Scientist: The target is a DUF4936 domain-containing protein from Aquitalea: MISDFALLQSLQTIEESQPMSCELYVYYKICPEQAPLLLPRLRQMQAGLSAHGVQASLLCRQDEAQQDGLHTWMEVYRQVSDARMFTRQLQQALCDCGLDQVLTARHAEWFVPVAGEERQSRRRE

The starting binder is a nanobody, numbered sequentially along its chain: QVQLVESGGGLVQAGGSLRLSCAASGATSGLLAYTWFRQAPGKEREFVAAVLVKGGRTTYLPSVKGRFTISRDNAKNTVYLQMSSLKPEDTAVYYCGGVEADPDNKYVYYEYWGQGTQVTVSS

Predicted structure:
């Protein structure tokens, strides 16, 4: 479960800088036997979220299953222009796909481009 | 190639029941799971139910749990969605899906989808 405090701190940081696209990385462990039950729902959820310019992908960490039998899956969302709105959209999409009660140990981290900060003007976007 | 064909949709009164079928044909031996999704007009496609081929474990959208039952025929090429206590909000096109793993790459999955069958629940 993503901590409400950690999410709010991340969103506050994004709001204080000049508007730039940001990226959200959400990861968790998956039992490989359950993957066929989850994959169509995750892909459909991401397809719906992509309709508004957000670039979504779903990744699996290589070779992890040989070590502990679990896979790490990562949802990646790029070109997010409004992090607060996207956070609400993602939560609603999880509910619509029945994933909000299944994927309860989701870890989320927000990122912004480093290069954009080096060239950022003081003009408001 | 796997082909999925849905049938059994129709018009039904609220509180009624309907049984959807999904016939799978072609190279079906590699399928790992069957799914049902639905899409109401003006809404995003919504997960309804899924069943694993191995072990038969099922999962359901919370709003249909207890009202809908997904099952498979012993012949293993047909999946059913038994819908009961139907409500007007269950009105949608229902799509059957299948999931297959690439035999040579454990990180790659293929999805197959049918063309859908309309369910309309009148009040």
């Amino acid at each position: 479960m993503i901590s409400d405090f950690a999410l709010l701190q991340s969103l506050q940081t994004i709001e204080e800088s000049q508007p730039m696209s940001c990226e959200l990385y959400v990861y968790y462990k998956i039992c490989p036997e359950q993957a066929p039950l989850l994959l169509p729902r995750l892909r459909q959820m991401q397809a719906g979220l992509s309709a508004h310019g957000v670039q979504a992908s779903l990744l699996c960490r290589q070779d992890e299953a040989q070590q502990d039998g679990l896979h790490t899956w990562m949802e990646v969302y790029r070109q997010v222009s409004d992090a607060r709105m996207f956070t609400r959209q993602l939560q609603q999409a999880l509910c619509d796909c029945g994933l909000d009660q299944v994927l309860t140990a989701r870890h989320a981290e927000w990122f912004v481009p480093v290069a954009g900060e080096e060239r950022q003007s003081r003009r408001r976007e | 190639q796997v082909q999925l064909v849905e049938s059994g949709g129709g018009l039904v009164q609220a509180g009624g029941s309907l049984r959807l079928s999904c016939a799978a044909s072609g190279a079906t031996s590699g399928l790992l799971a069957y799914t049902w999704f639905r899409q109401a007009p003006g809404k995003e496609r919504e997960f309804v139910a899924a069943v694993l081929v191995k072990g038969g474990r099922t999962t359901y959208l919370p709003s249909v749990k207890g009202r809908f039952t997904i099952s498979r025929d012993n012949a293993k090429n047909t999946v059913y969605l038994q819908m009961s206590s139907l409500k007007p909000e269950d009105t949608a096109v229902y799509y059957c899906g299948g999931v297959e793993a690439d035999p040579d790459n454990k990180y790659v999955y293929y999805e197959y989808w049918g063309q859908g069958t309309q369910v309309t629940v009148s009040s």

Where do they meet?

Colleague: Mainly along a helical stretch of the target from Pro32 to Gln44, with Cys60, Gln62 and His71 nearby. The structures and binding effects we discuss are all computed, not measured. Each round alters the baseline, the best binder so far.

Scientist: The first round changes glutamate 111 to aspartate in CDR3. The glutamate rests on target Pro40 and forms a salt bridge with Arg43. What happens?

Colleague: Predicted affinity holds about level, so the baseline stays. Aspartate gives up Pro40 but packs against Arg43 and keeps the bridge, suggesting that the charge matters more than the length.

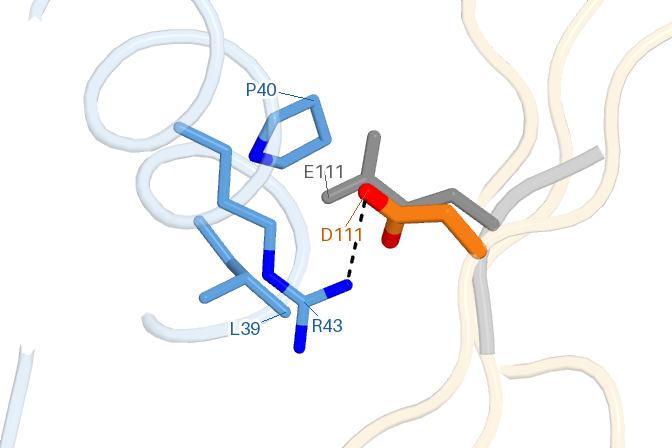
Glutamate 111 to aspartate near target Leu39, Pro40 and Arg43, with the old side chain gray, the new one orange and target residues blue. Here and below, any dashes link polar atoms that lie close in one sampled model; only those that persist from model to model count as bonds in the text.

Scientist: What about glutamate 111 to tyrosine, with arginine 57 to tyrosine? That CDR2 arginine only grazes target Gln34 and Leu37.

Colleague: The pair scores far below the baseline, and no reliable pose emerges. Tyrosine cannot form the salt bridge to target Arg43, a plausible cause, though either change could be responsible.

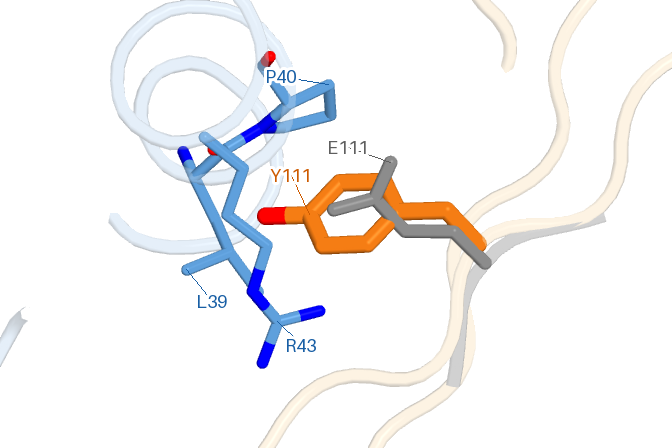
Glutamate 111 to tyrosine, laid onto the earlier pose, near target Leu39, Pro40 and Arg43.

Scientist: Next come threonine 35 to isoleucine and leucine 52 to serine. The CDR1 threonine lies on target Pro40, the CDR2 leucine on Pro36 and Leu37.

Colleague: The predicted effect is roughly neutral, and neither is kept. Isoleucine still meets Pro40, while serine retains Leu37 but loses Pro36. Both positions may have some latitude, or the effects may cancel.

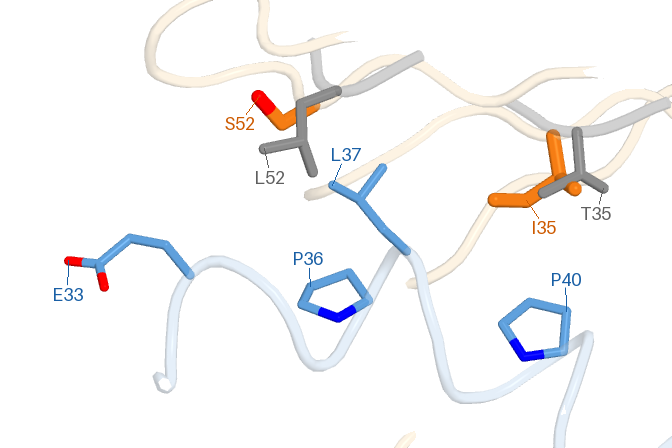
Leucine 52 to serine and threonine 35 to isoleucine, with target Glu33, Pro36, Leu37 and Pro40.

Scientist: In CDR3, valine 99 sits against target Pro36 and Pro40, and tyrosine 109 against Leu39. What of valine 99 to threonine plus tyrosine 109 to alanine?

Colleague: That is predicted to diminish binding sharply, leaving the placement uncertain. Alanine removes a whole ring and threonine adds polarity, so both could weaken the nonpolar contact with the helix.

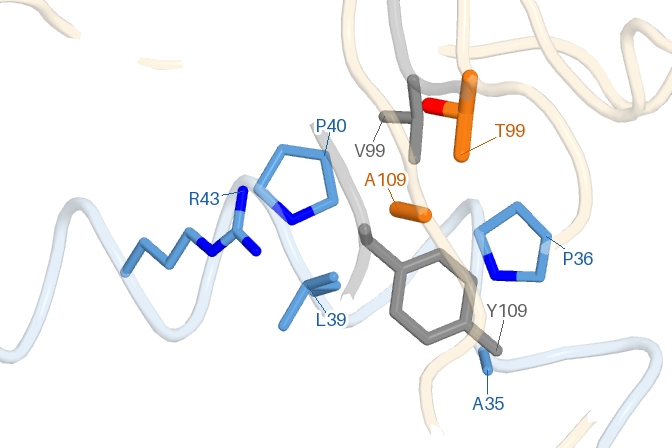
Valine 99 to threonine and tyrosine 109 to alanine, with target Ala35, Pro36, Leu39, Pro40 and Arg43.

Scientist: And threonine 59 to arginine with tyrosine 107 to leucine? The CDR2 threonine touches target Leu37. The CDR3 tyrosine lies against target Cys60 and Gln62 and hydrogen-bonds to the backbone of Asp63.

Colleague: Predicted affinity falls steeply, with no dependable model of the complex. Leucine lacks tyrosine's flat ring and hydroxyl, and arginine may fit poorly beside Leu37. The two effects can't be separated.

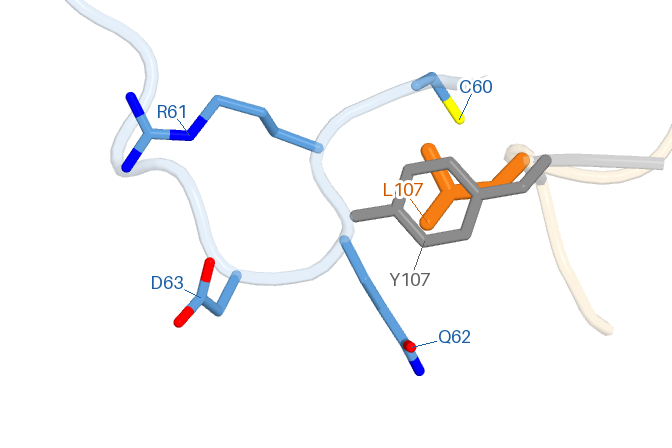
Tyrosine 107 to leucine, with target Cys60, Arg61, Gln62 and Asp63.

Scientist: How does tyrosine 109 to glutamine fare alone, replacing the ring on target Leu39?

Colleague: It scores below the baseline, and its pose is unresolved. This time the loss belongs to position 109. A flexible, polar amide probably covers that nonpolar patch less well than a ring.

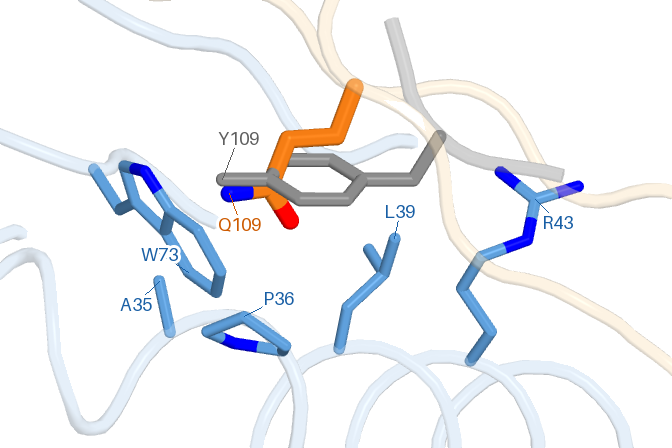
Tyrosine 109 to glutamine, with target Ala35, Pro36, Leu39, Arg43 and Trp73.

Scientist: Now leucine 32 to threonine in CDR1, and valine 99 to isoleucine. Both original residues contact target Pro36, and the valine also meets Pro40.

Colleague: The predicted effect is negative, with no trustworthy pose to inspect. Isoleucine's extra carbon might crowd the prolines, or threonine might be too short to cover Pro36.

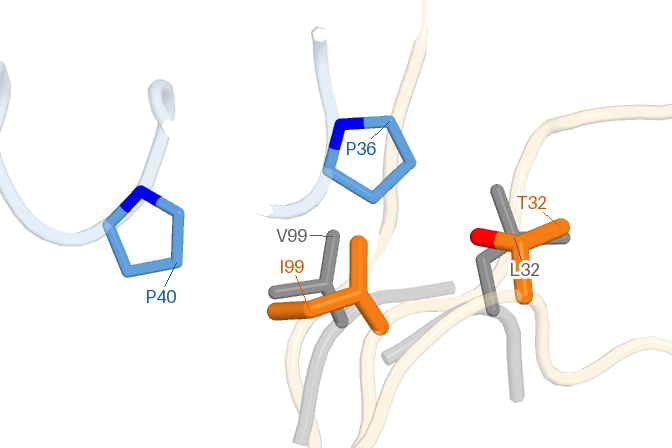
Valine 99 to isoleucine and leucine 32 to threonine, with target Pro36 and Pro40.

Scientist: What about leucine 52 to phenylalanine with threonine 59 to serine? Both currently touch target Leu37, and the leucine reaches Pro36 too.

Colleague: This variant scores well below the baseline and has no settled placement. A rigid ring may be too bulky at 52, though serine also takes away a methyl group near Leu37.

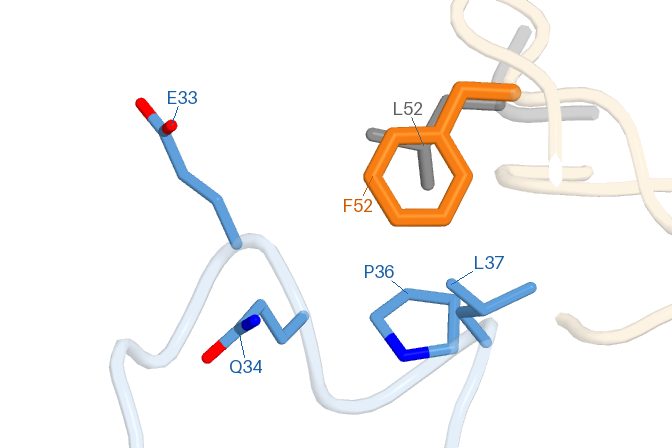
Leucine 52 to phenylalanine, with target Glu33, Gln34, Pro36 and Leu37.

Scientist: Take leucine 32 to arginine by itself, at the contact with target Pro36.

Colleague: Predicted affinity rises, and this becomes the baseline. Arginine still lies against Pro36, presumably through its carbon stem, and its charge may suit nearby target Glu33, although no salt bridge appears in this model. Elsewhere, binder Glu46 is no longer close to the like-charged target Asp96, and binder Phe47 loses target Cys97.

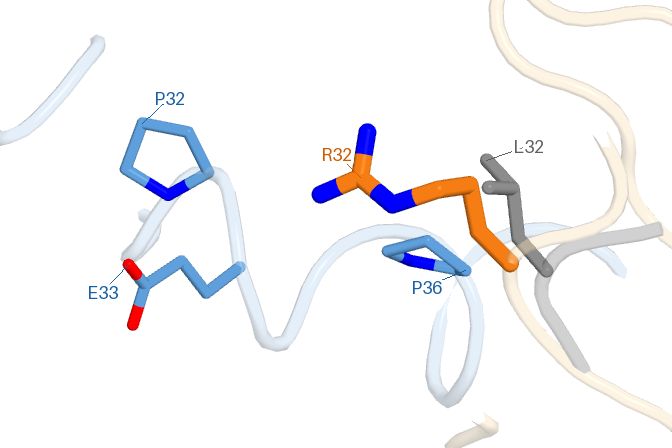
Leucine 32 to arginine, with target Pro32, Glu33 and Pro36.

Scientist: On that baseline, what of valine 99 to isoleucine with glutamate 111 to arginine? The valine contacts both target prolines, 36 and 40. The glutamate now touches Leu39 while bridging to Arg43.

Colleague: The predicted effect is strongly negative, and the pose is in doubt. A positive charge facing Arg43 would turn attraction into repulsion. Isoleucine may contribute too, since both variants carrying it lose ground.

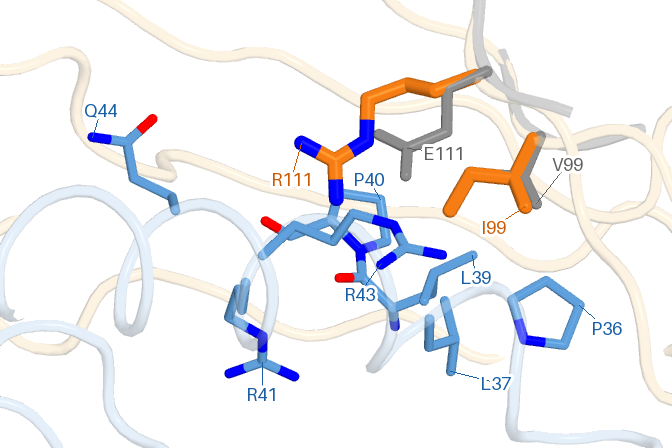
Glutamate 111 to arginine and valine 99 to isoleucine, laid onto the earlier pose, with target residues including Pro36, Pro40 and Arg43.

Scientist: And at those same contacts, valine 99 to threonine with glutamate 111 to aspartate?

Colleague: It scores about even, so the baseline stands. Threonine keeps target Pro36 but not Pro40, and aspartate keeps the Arg43 bridge but not Leu39. Threonine is close to valine in size, which may explain the tolerance. That points to alanine 109 as the likelier cause of the earlier drop.

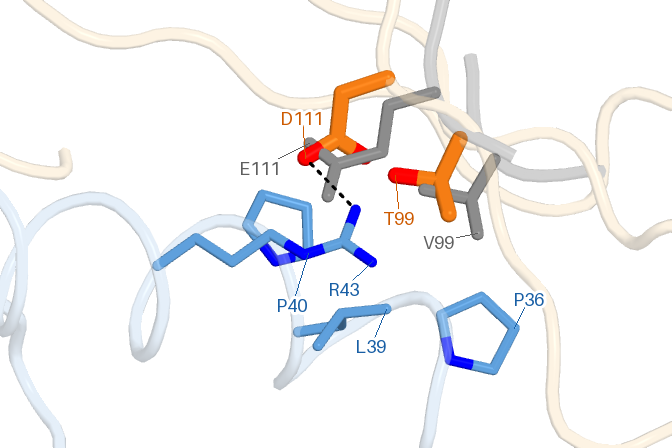
Valine 99 to threonine and glutamate 111 to aspartate, with target Pro36, Leu39, Pro40 and Arg43.

Scientist: Tyrosine 109 now covers target Ala35, Pro36 and Leu39. What does tyrosine 109 to lysine do?

Colleague: It is predicted to diminish binding greatly, and no convincing pose remains. Lysine brings a charge to a nonpolar patch and, like alanine and glutamine, lacks the broad ring that this patch seems to need.

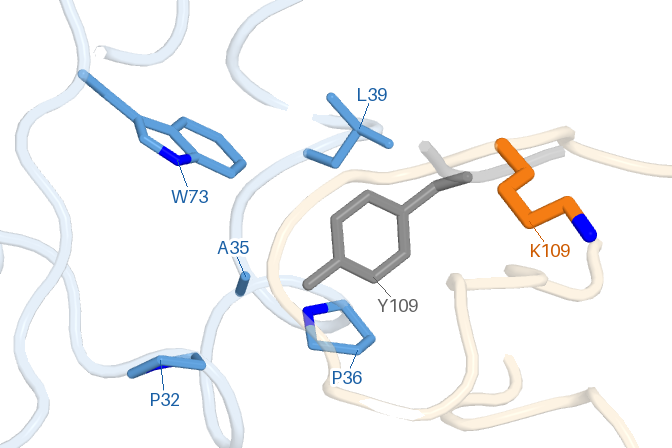
Tyrosine 109 to lysine, laid onto the earlier pose, with target Pro32, Ala35, Pro36, Leu39 and Trp73.

Scientist: Next are arginine 57 to threonine and alanine 101 to arginine. Arginine 57 rests on target Leu37, while the CDR3 alanine has no consistent contact.

Colleague: Together they are predicted to boost binding, and both join the baseline. Threonine keeps Leu37, the new arginine brushes target Pro32 and His71, and binder Trp113 gains contact with target Pro40. A compact residue may suit Leu37 better, but neither change can be credited alone.

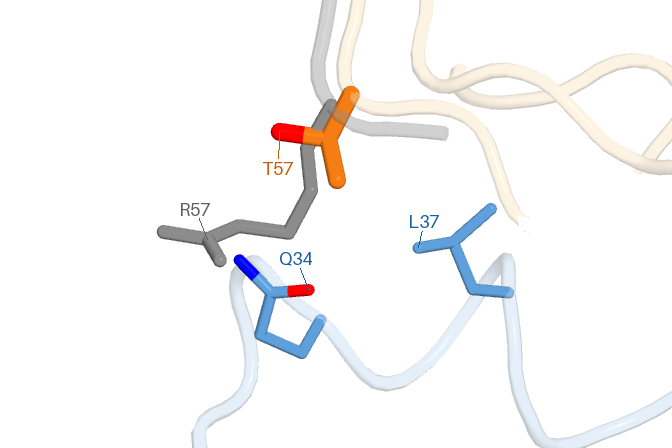
Arginine 57 to threonine, with target Gln34 and Leu37.

Scientist: What about lysine 54 to histidine and valine 108 to lysine? The CDR2 lysine only skims target Glu33, and the CDR3 valine makes no lasting contact.

Colleague: The pair scores above the baseline and is carried forward. Neither new residue touches the target consistently, so the contacts don't explain the gain.

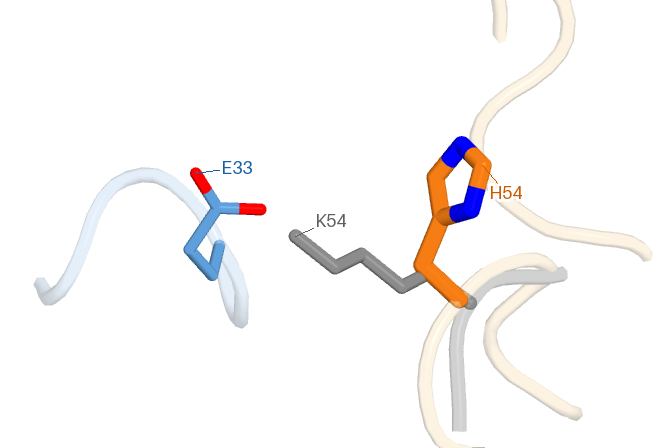
Lysine 54 to histidine, with target Glu33.

Scientist: And leucine 52 to tyrosine, where the leucine now touches target Leu37?

Colleague: Predicted affinity falls a long way, so leucine stays. Tyrosine keeps Leu37, packs against target Glu33 and hydrogen-bonds to its side chain and backbone. Binder Tyr107 also bonds to the target's Asp63 backbone, while binder Glu111 loses target Pro40. The added bonds don't account for the loss. As with phenylalanine, the ring's bulk may disturb the fit.

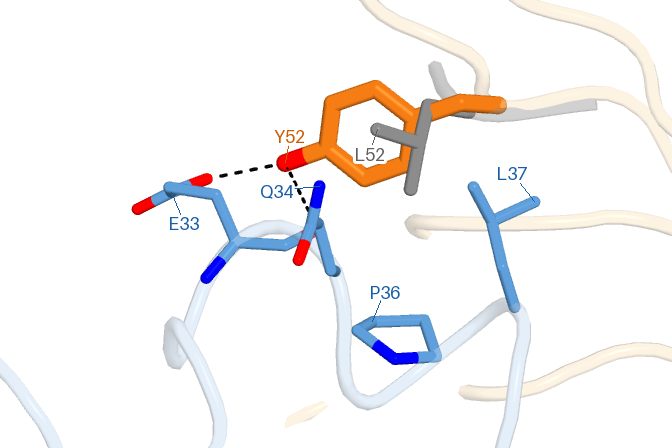
Leucine 52 to tyrosine, with target Glu33, Gln34, Pro36 and Leu37.

Scientist: Which design is best overall?

Colleague: The one combining leucine 32 to arginine, lysine 54 to histidine, arginine 57 to threonine, alanine 101 to arginine and valine 108 to lysine. It scores far above the start, with a confidently predicted interface in which binder Arg32 forms a salt bridge with target Glu33.

Its sequence is: QVQLVESGGGLVQAGGSLRLSCAASGATSGLRAYTWFRQAPGKEREFVAAVLVHGGTTTYLPSVKGRFTISRDNAKNTVYLQMSSLKPEDTAVYYCGGVERDPDNKYKYYEYWGQGTQVTVSS

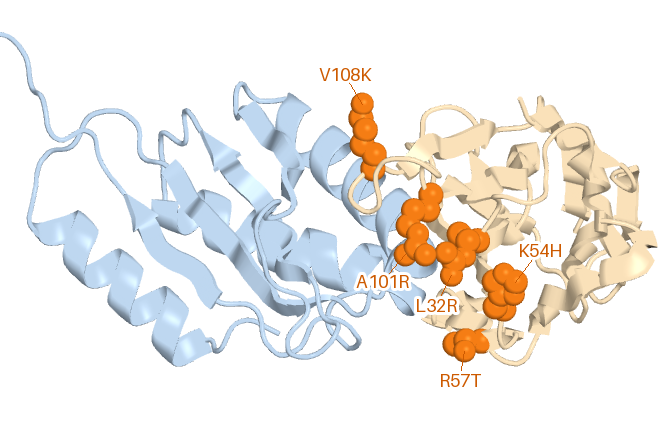
The whole final complex, with the target pale blue, the binder pale orange and side chains that differ from the start as orange spheres.

Scientist: So what does this target want from a binder?

Colleague: The predictions favor nonpolar coverage of its helix, with complementary charges on either side. On the binder, that means tyrosine at 109 over target Ala35, Pro36 and Leu39, and a valine-sized residue at 99 against the prolines. They also favor an acid at 111 facing target Arg43, and arginine at 32 beside Pro36 and Glu33.

Modest side chains at binder positions 52, 57 and 59 cover target Leu37. Binder Tyr107 reaches target Cys60, Gln62 and His71, and framework residues Phe37, Arg45, Phe47 and Trp113 cover the stretch from target Pro40 to Gln44, though none of these is tested alone.

The predictions argue most clearly against removing the ring at 109 or adding one at 52, even one that brings hydrogen bonds. With less certainty, because the changes come in pairs, they also disfavor losing the acid at 111, enlarging 99, or replacing Thr59 or Tyr107.